Researcher: The site's most distinctive residue is a strand lysine that faces a cluster of binder aspartates. The target is UPF0235 protein A2Y07_10815 from Planctomycetota, possibly just one domain of it, and the design is a 64-residue minibinder.

Target: MGDAVEQAGSDVIINLKIVPGSSKTAISGLLDGRLKIKIAAPPEKGKANECLIDFLAGRLGVKKNDLSVISGQTSPVKQVRACCVTVEKVRQKLGL

Starting binder: NGLLDDEEDLEGSKEYLRKNPKSTRVLARYYRRDYRAAGGRITPEQERLTREFFAFARELLKQQ

The predicted pose of the binder on its target:
């Protein structure tokens, strides 16, 4: 059982489980140590990842360029790296 | 695994496909991949929900 948000050097890593093709984009809580997020976009041609990054950027108050999918490009189990934020801010903004 | 975890996930997927029927094969392939890979880690609830999703998707594809 791991932490959904962790420090990685100067960056923050967010461990996620994604449910694409959902009726709305929203955080659904924690599952198996990962933040579960519903994504209102199909799992094709990077659309779900783009939607995820847009959602997180808005939620965290950072630029899209401050976020990147570093693991799980084609998998429901993903890691997103965030710069220019602290673990504390990320936890607060994501309701953790 | 990336399978459906609860009824809300399943109903959301159905609603999405009703509005976006062209995405039916893509979403079904997405879940089929994880269903095949899940092995013994799938819960009975995840299995039931996923099978219901496949049945729904199959029905939509027959109508296209």
């Amino acid at each position: 059982m791991g932490d959904a948000v962790e420090q990685a050097g100067s960056d923050v890593i967010i461990n996620l489980k994604i449910v694409p093709g959902s009726s709305k984009t929203a955080i659904s809580g924690l599952l198996d140590g990962r933040l579960k997020i519903k994504i209102a976009a199909p799992p094709e041609k990077g659309k779900a990842n783009e939607c995820l990054i847009d959602f997180l950027a808005g939620r965290l108050g950072v630029k899209k360029n401050d976020l990147s999918v570093i693991s799980g490009q084609t998998s429901p189990v993903k890691q997103v790296r965030a710069c220019c934020v602290t673990v504390e801010k990320v936890r607060q903004k994501l309701g953790l | 695994n990336g399978l459906l975890d609860d009824e809300e996930d399943l109903e959301g997927s159905k609603e999405y496909l009703r509005k976006n029927p062209k995405s039916t094969r893509v979403l079904a392939r997405y879940y089929r991949r994880d269903y095949r890979a899940a092995g013994g880690r799938i819960t009975p609830e995840q299995e039931r929900l996923t099978r219901e999703f496949f049945a729904f998707a199959r029905e939509l594809l027959k109508q296209q």

Modeller: That lysine is target K36. All the structures and binding changes here are computed, with no laboratory measurement behind them.

Researcher: Take D to Y at position 9, where the binder's first helix forms a salt bridge with target K36. Is that predicted to strengthen or weaken binding?

Modeller: It is predicted to weaken it greatly. The binder shifts, Y9 lies against target P20 and P76, and neighbouring acidic residues change partners. Losing the charge beside K36 and fitting in a bulky ring probably both contribute.

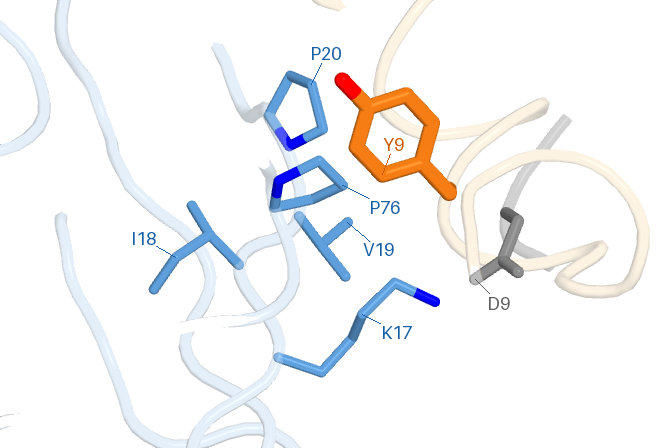
D to Y at position 9 near target V19, P20 and P76, with the old binder overlaid on the new pose, the old side chain gray, the new one orange and target residues blue. These views use one predicted model apiece and draw its polar contacts as dashes; some don't hold up in repeat predictions, and the text doesn't count them.

Researcher: L4, in the binder's opening loop, only grazes target V19. Does L to R at position 4 make a weaker binder?

Modeller: Yes, predicted binding is weaker. R4 finds no lasting partner, and binder L27 loses touch with target P20. A positive charge may be unwelcome near this lysine-rich surface.

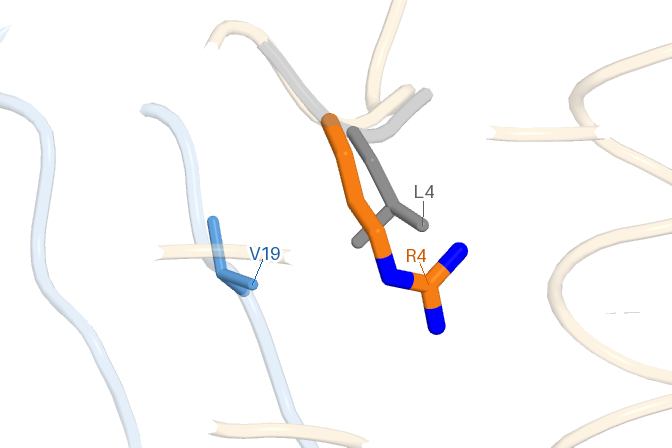
L to R at position 4, with target V19.

Researcher: Binder D9 pairs with target K36, and E15 in the same helix rests against target S23. With D to S at position 9 and E to V at position 15, would binding remain the same?

Modeller: No, it is predicted to fall sharply. S9 hydrogen bonds to K36, and V15 still meets target S23. Giving up the salt bridge is a plausible cause, though the valine, a poor helix former, may share the blame.

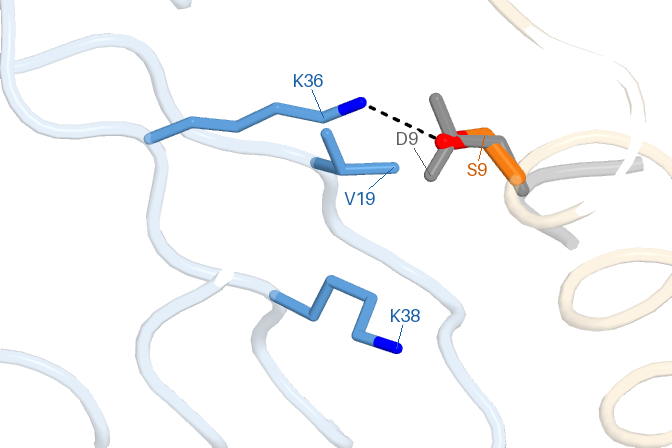
D to S at position 9, with target V19, K36 and K38.

Researcher: Y30, in the binder's second helix, lies against target P20, P43 and P76. Would Y to I at position 30 disrupt binding?

Modeller: Yes, modelled binding is severely disrupted. The binder cannot be placed reliably, so its new contacts are unknown. Aromatic faces stack well on proline rings, and a shorter, branched side chain probably cannot span this patch.

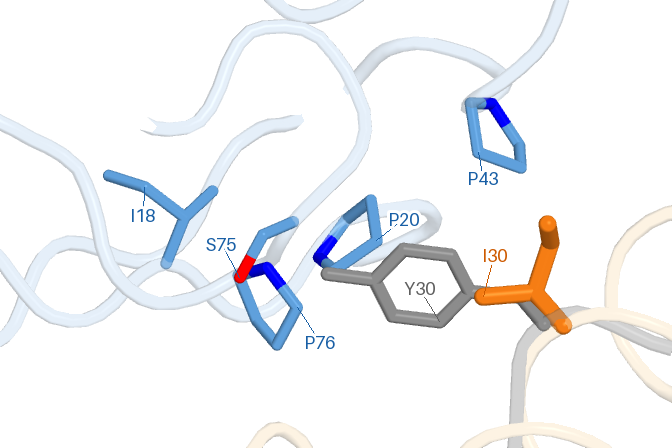
Y to I at position 30, with target P20, P43 and P76.

Researcher: Binder Y16 in the first helix touches target G21, S22 and A41, while the binder's own S23, in a loop, brushes target P42 and E44. Is Y to F at position 16 with S to Y at position 23 better, worse or a tie?

Modeller: Better in predicted binding, so both carry forward into the best design so far. F16 keeps the old contacts and adds target P42. Y23 lies against P42 and E44 and hydrogen bonds to target K47, although binder L27 loses target P20. The new tyrosine plausibly covers surface that serine hardly reaches, but neither substitution can take the credit alone.

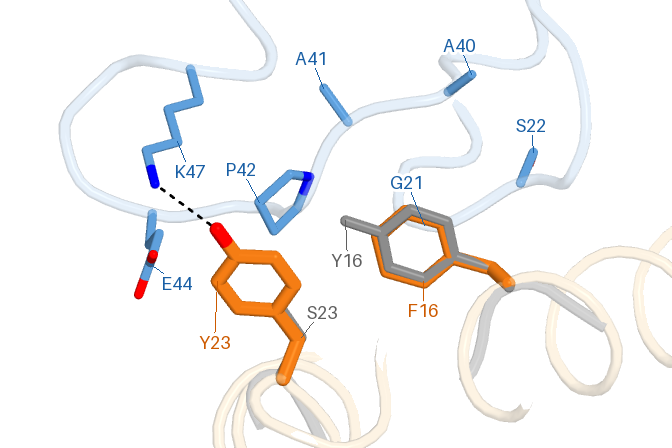
Y to F at position 16 and S to Y at position 23, with target G21, S22, A41, P42, E44 and K47.

Researcher: On that new background, consider V to Y at position 26, where the second helix meets target P43 and E44. Is the variant predicted to bind more strongly or more weakly?

Modeller: The prediction is much weaker binding. Y26 touches E44 but not P43, and binder Y23 loses E44. The larger ring may crowd a space that valine fits neatly.

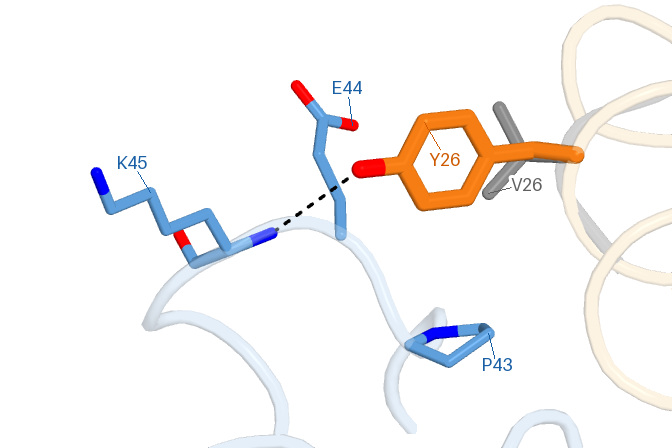
V to Y at position 26, with target P43, E44 and K45.

Researcher: Binder D5, in the opening loop, forms salt bridges with target K17 and K36 and touches L31, while binder E15 meets target S23. Does D to S at position 5 with E to M at position 15 weaken binding?

Modeller: No, predicted binding is about unchanged, and neither is kept. S5 hydrogen bonds to K36, and M15 stays against target S23. Binder D6 loses its bridge to K36 and E8 its packing with target K38, but D9 gains a bridge to K38. Binder L3 trades its backbone hydrogen bond to K17 for packing against target K17 and P76. These rearrangements may offset one another.

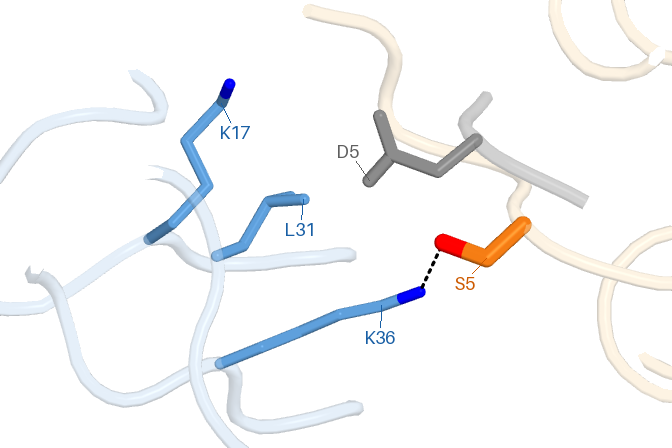
D to S at position 5, with target K17, L31 and K36.

Researcher: Binder L27, in the second helix, sits against target G21 and P43. If L to K at position 27 were the only difference from the best design so far, would binding hold steady?

Modeller: No, it is expected to drop steeply. K27 keeps G21 and hydrogen bonds to the backbone of target P20, but leaves P43. The backbone hydrogen bond between binder G12 and target S23 also disappears. The new bond probably cannot repay the cost of putting a charge in a nonpolar spot.

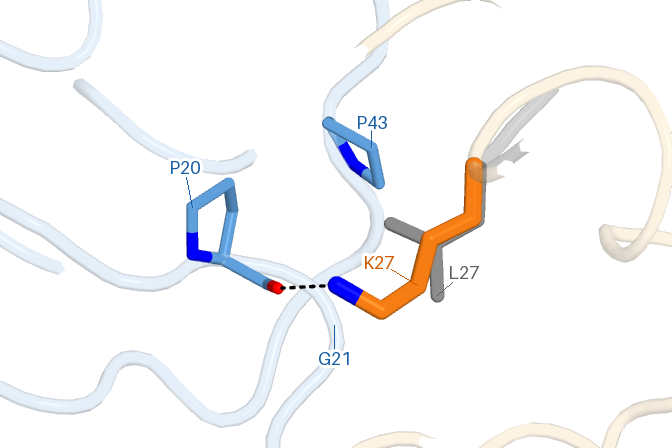
L to K at position 27, with target P20, G21 and P43.

Researcher: G2, in the binder's opening loop, makes only glancing contact with target K17 and P76. Would G to A at position 2 disrupt binding?

Modeller: No, computed binding looks undisturbed, and glycine stays. A2 makes a backbone hydrogen bond to K17, binder D9 gains a salt bridge with target K38, and binder Y31 hydrogen bonds to the backbone of target P20. Binder D6 loses its bridge to K36, and the exchanges seem to balance.

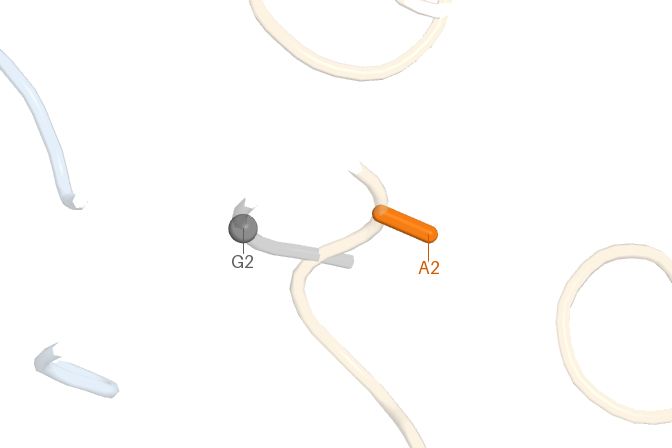
G to A at position 2, with the old binder overlaid on the new pose and no target residue near enough to draw.

Researcher: Binder Y23 engages target P42, E44 and K47, and Y30 covers target P20, P43 and P76. How would you tag Y to I at position 23 with Y to V at position 30: better, worse or tie?

Modeller: Worse, by a wide predicted margin. I23 only skims E44, and V30 retains just P43. Binder F16 picks up target A40, and Y31 packs against and hydrogen bonds to target P20, without rescuing the variant. Both smaller side chains appear to lack reach, though their effects cannot be separated.

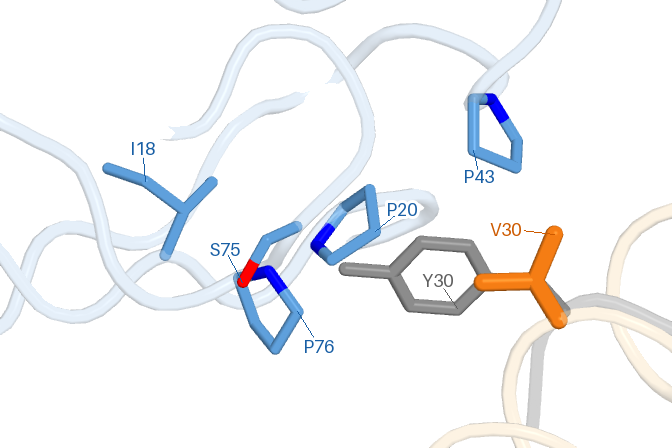
Y to V at position 30, with target P20, P43 and P76.

Researcher: Binder D34, in the second helix, touches target P76. Is D to Q at position 34 predicted to strengthen or weaken binding?

Modeller: It is predicted to strengthen it, and Q34 joins the best design so far. It still touches P76, while binder Y30 loses that contact. The contacts do not explain the gain, but a neutral side chain may suit the proline better, and glutamine generally favors a helix more than aspartate does.

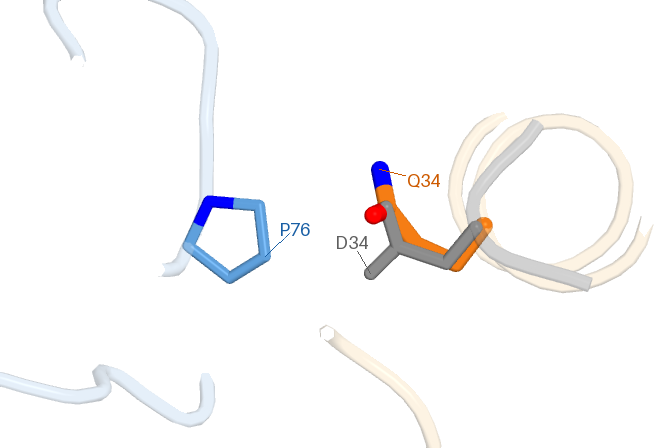
D to Q at position 34, with target P76.

Researcher: Binder D5 still pairs with target K17 and K36 and touches L31. Does D to E at position 5 make a weaker binder?

Modeller: No, modelled binding is much the same, and aspartate stays. E5 keeps K17 and L31 but lets go of K36, which other acidic binder residues may cover well enough.

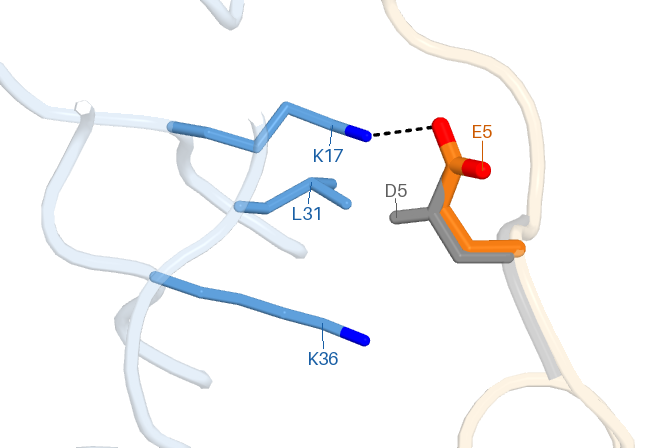
D to E at position 5, with target K17, L31 and K36.

Researcher: Its loop neighbour D6 also forms a salt bridge with target K36. With only D to N at position 6, would binding remain the same?

Modeller: Yes, roughly, in the prediction, and the substitution is not kept. N6 hardly reaches K36, binder D5 loses target L31, and binder D9 loses target V19. This particular bridge seems dispensable.

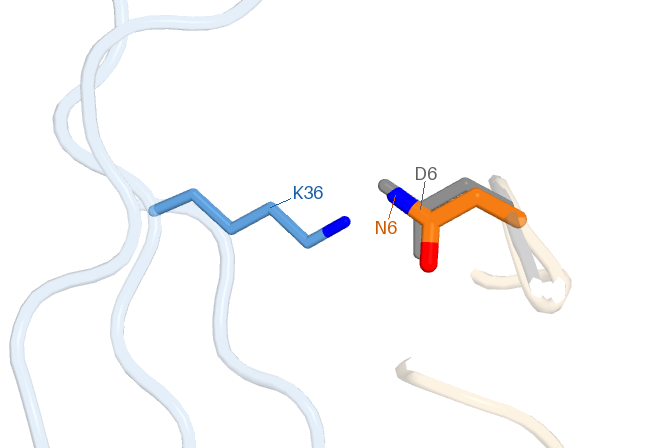
D to N at position 6, with target K36.

Researcher: In the first helix, binder E8 lies along target K38 and pairs with its charge, while D9 touches target V19 and pairs with K36. Would E to Y at position 8 with D to Q at position 9 disrupt binding?

Modeller: Yes, predicted binding is weaker. Y8 has no stable partner, and Q9 keeps only V19. The lost salt bridges are the likely reason, in line with the other position 9 variants, but either substitution could contribute.

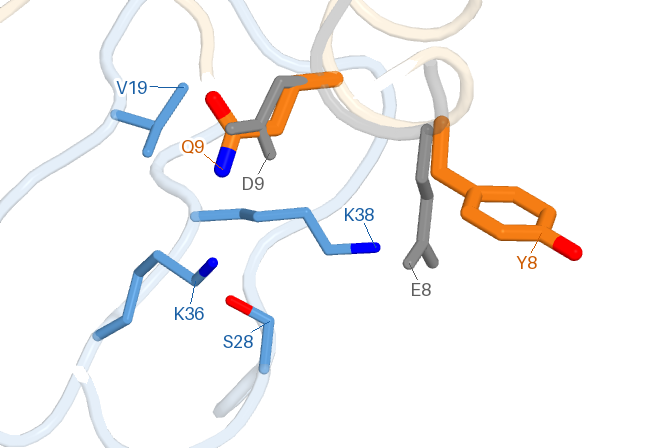
E to Y at position 8 and D to Q at position 9, with target V19, S28, K36 and K38.

Researcher: Binder G39 sits in a loop with no consistent target contact. Is G to R at position 39 better, worse or a tie?

Modeller: A predicted tie, so glycine remains. R39 finds no regular partner either, which probably explains the indifference.

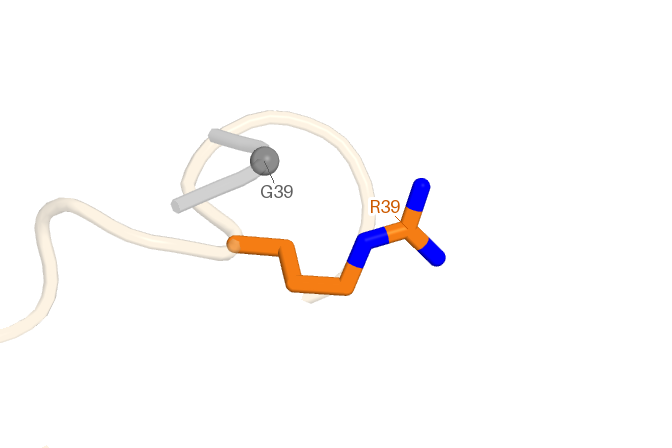
G to R at position 39, with no target residue near enough to draw.

Researcher: N1, at the tip of the binder's opening loop, makes a backbone hydrogen bond to target K17. Is N to Q at position 1 expected to strengthen or weaken binding?

Modeller: It is expected to strengthen it, and Q1 is kept. Yet Q1 only brushes target K17 and V77, so the contacts do not account for the improvement.

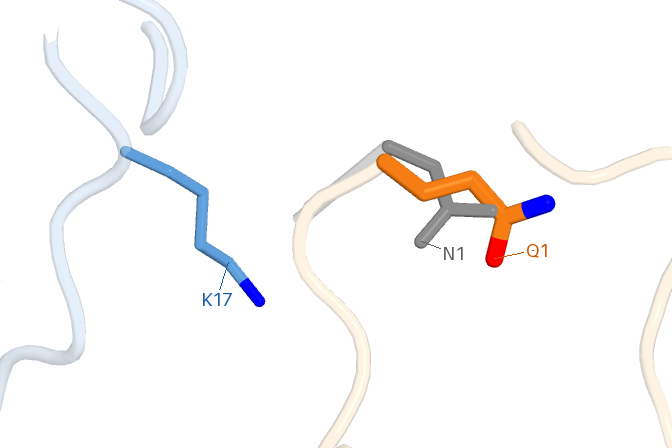
N to Q at position 1, with target K17.

Researcher: Which design is best overall?

Modeller: The one combining N to Q at position 1, Y to F at position 16, S to Y at position 23 and D to Q at position 34. Its predicted binding is far better than the starting binder's, and its interface is modelled with confidence.

Final binder: QGLLDDEEDLEGSKEFLRKNPKYTRVLARYYRRQYRAAGGRITPEQERLTREFFAFARELLKQQ

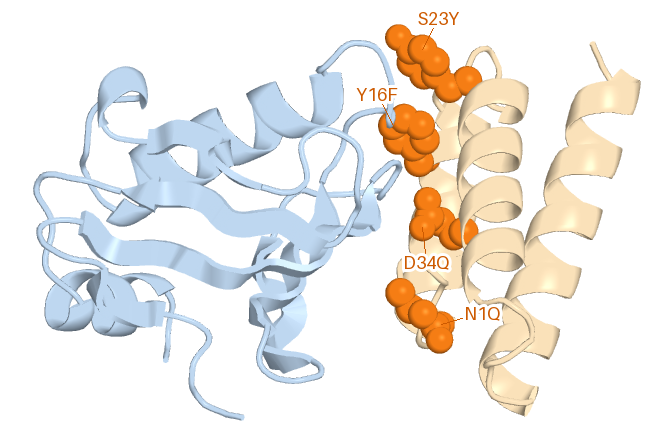
The whole final complex, with the target pale blue, the binder pale orange and side chains that differ from the start as orange spheres.

Researcher: What does this target want from a binder?

Modeller: The predictions favor acidic side chains facing target K17, K36 and K38. Binder D9 has the strongest case, since every variant replacing it fares worse. E8 pairs with K38 but is never changed alone, while positions 5 and 6 tolerate some change.

Over the target's proline-rich loops, they favor well-fitted aromatic and nonpolar side chains: binder Y30 against target P20 and P43, a compact V26 and an uncharged L27 beside P43, and the F16 and Y23 pair around P42, with Y23 reaching target K47. Glutamine is preferred at binder position 34, beside target P76, and for unclear reasons at position 1.

They disfavor removing the charge at binder position 9, arginine at 4, lysine at 27, a bulky ring at 26, and a small branched side chain in place of the ring at 30.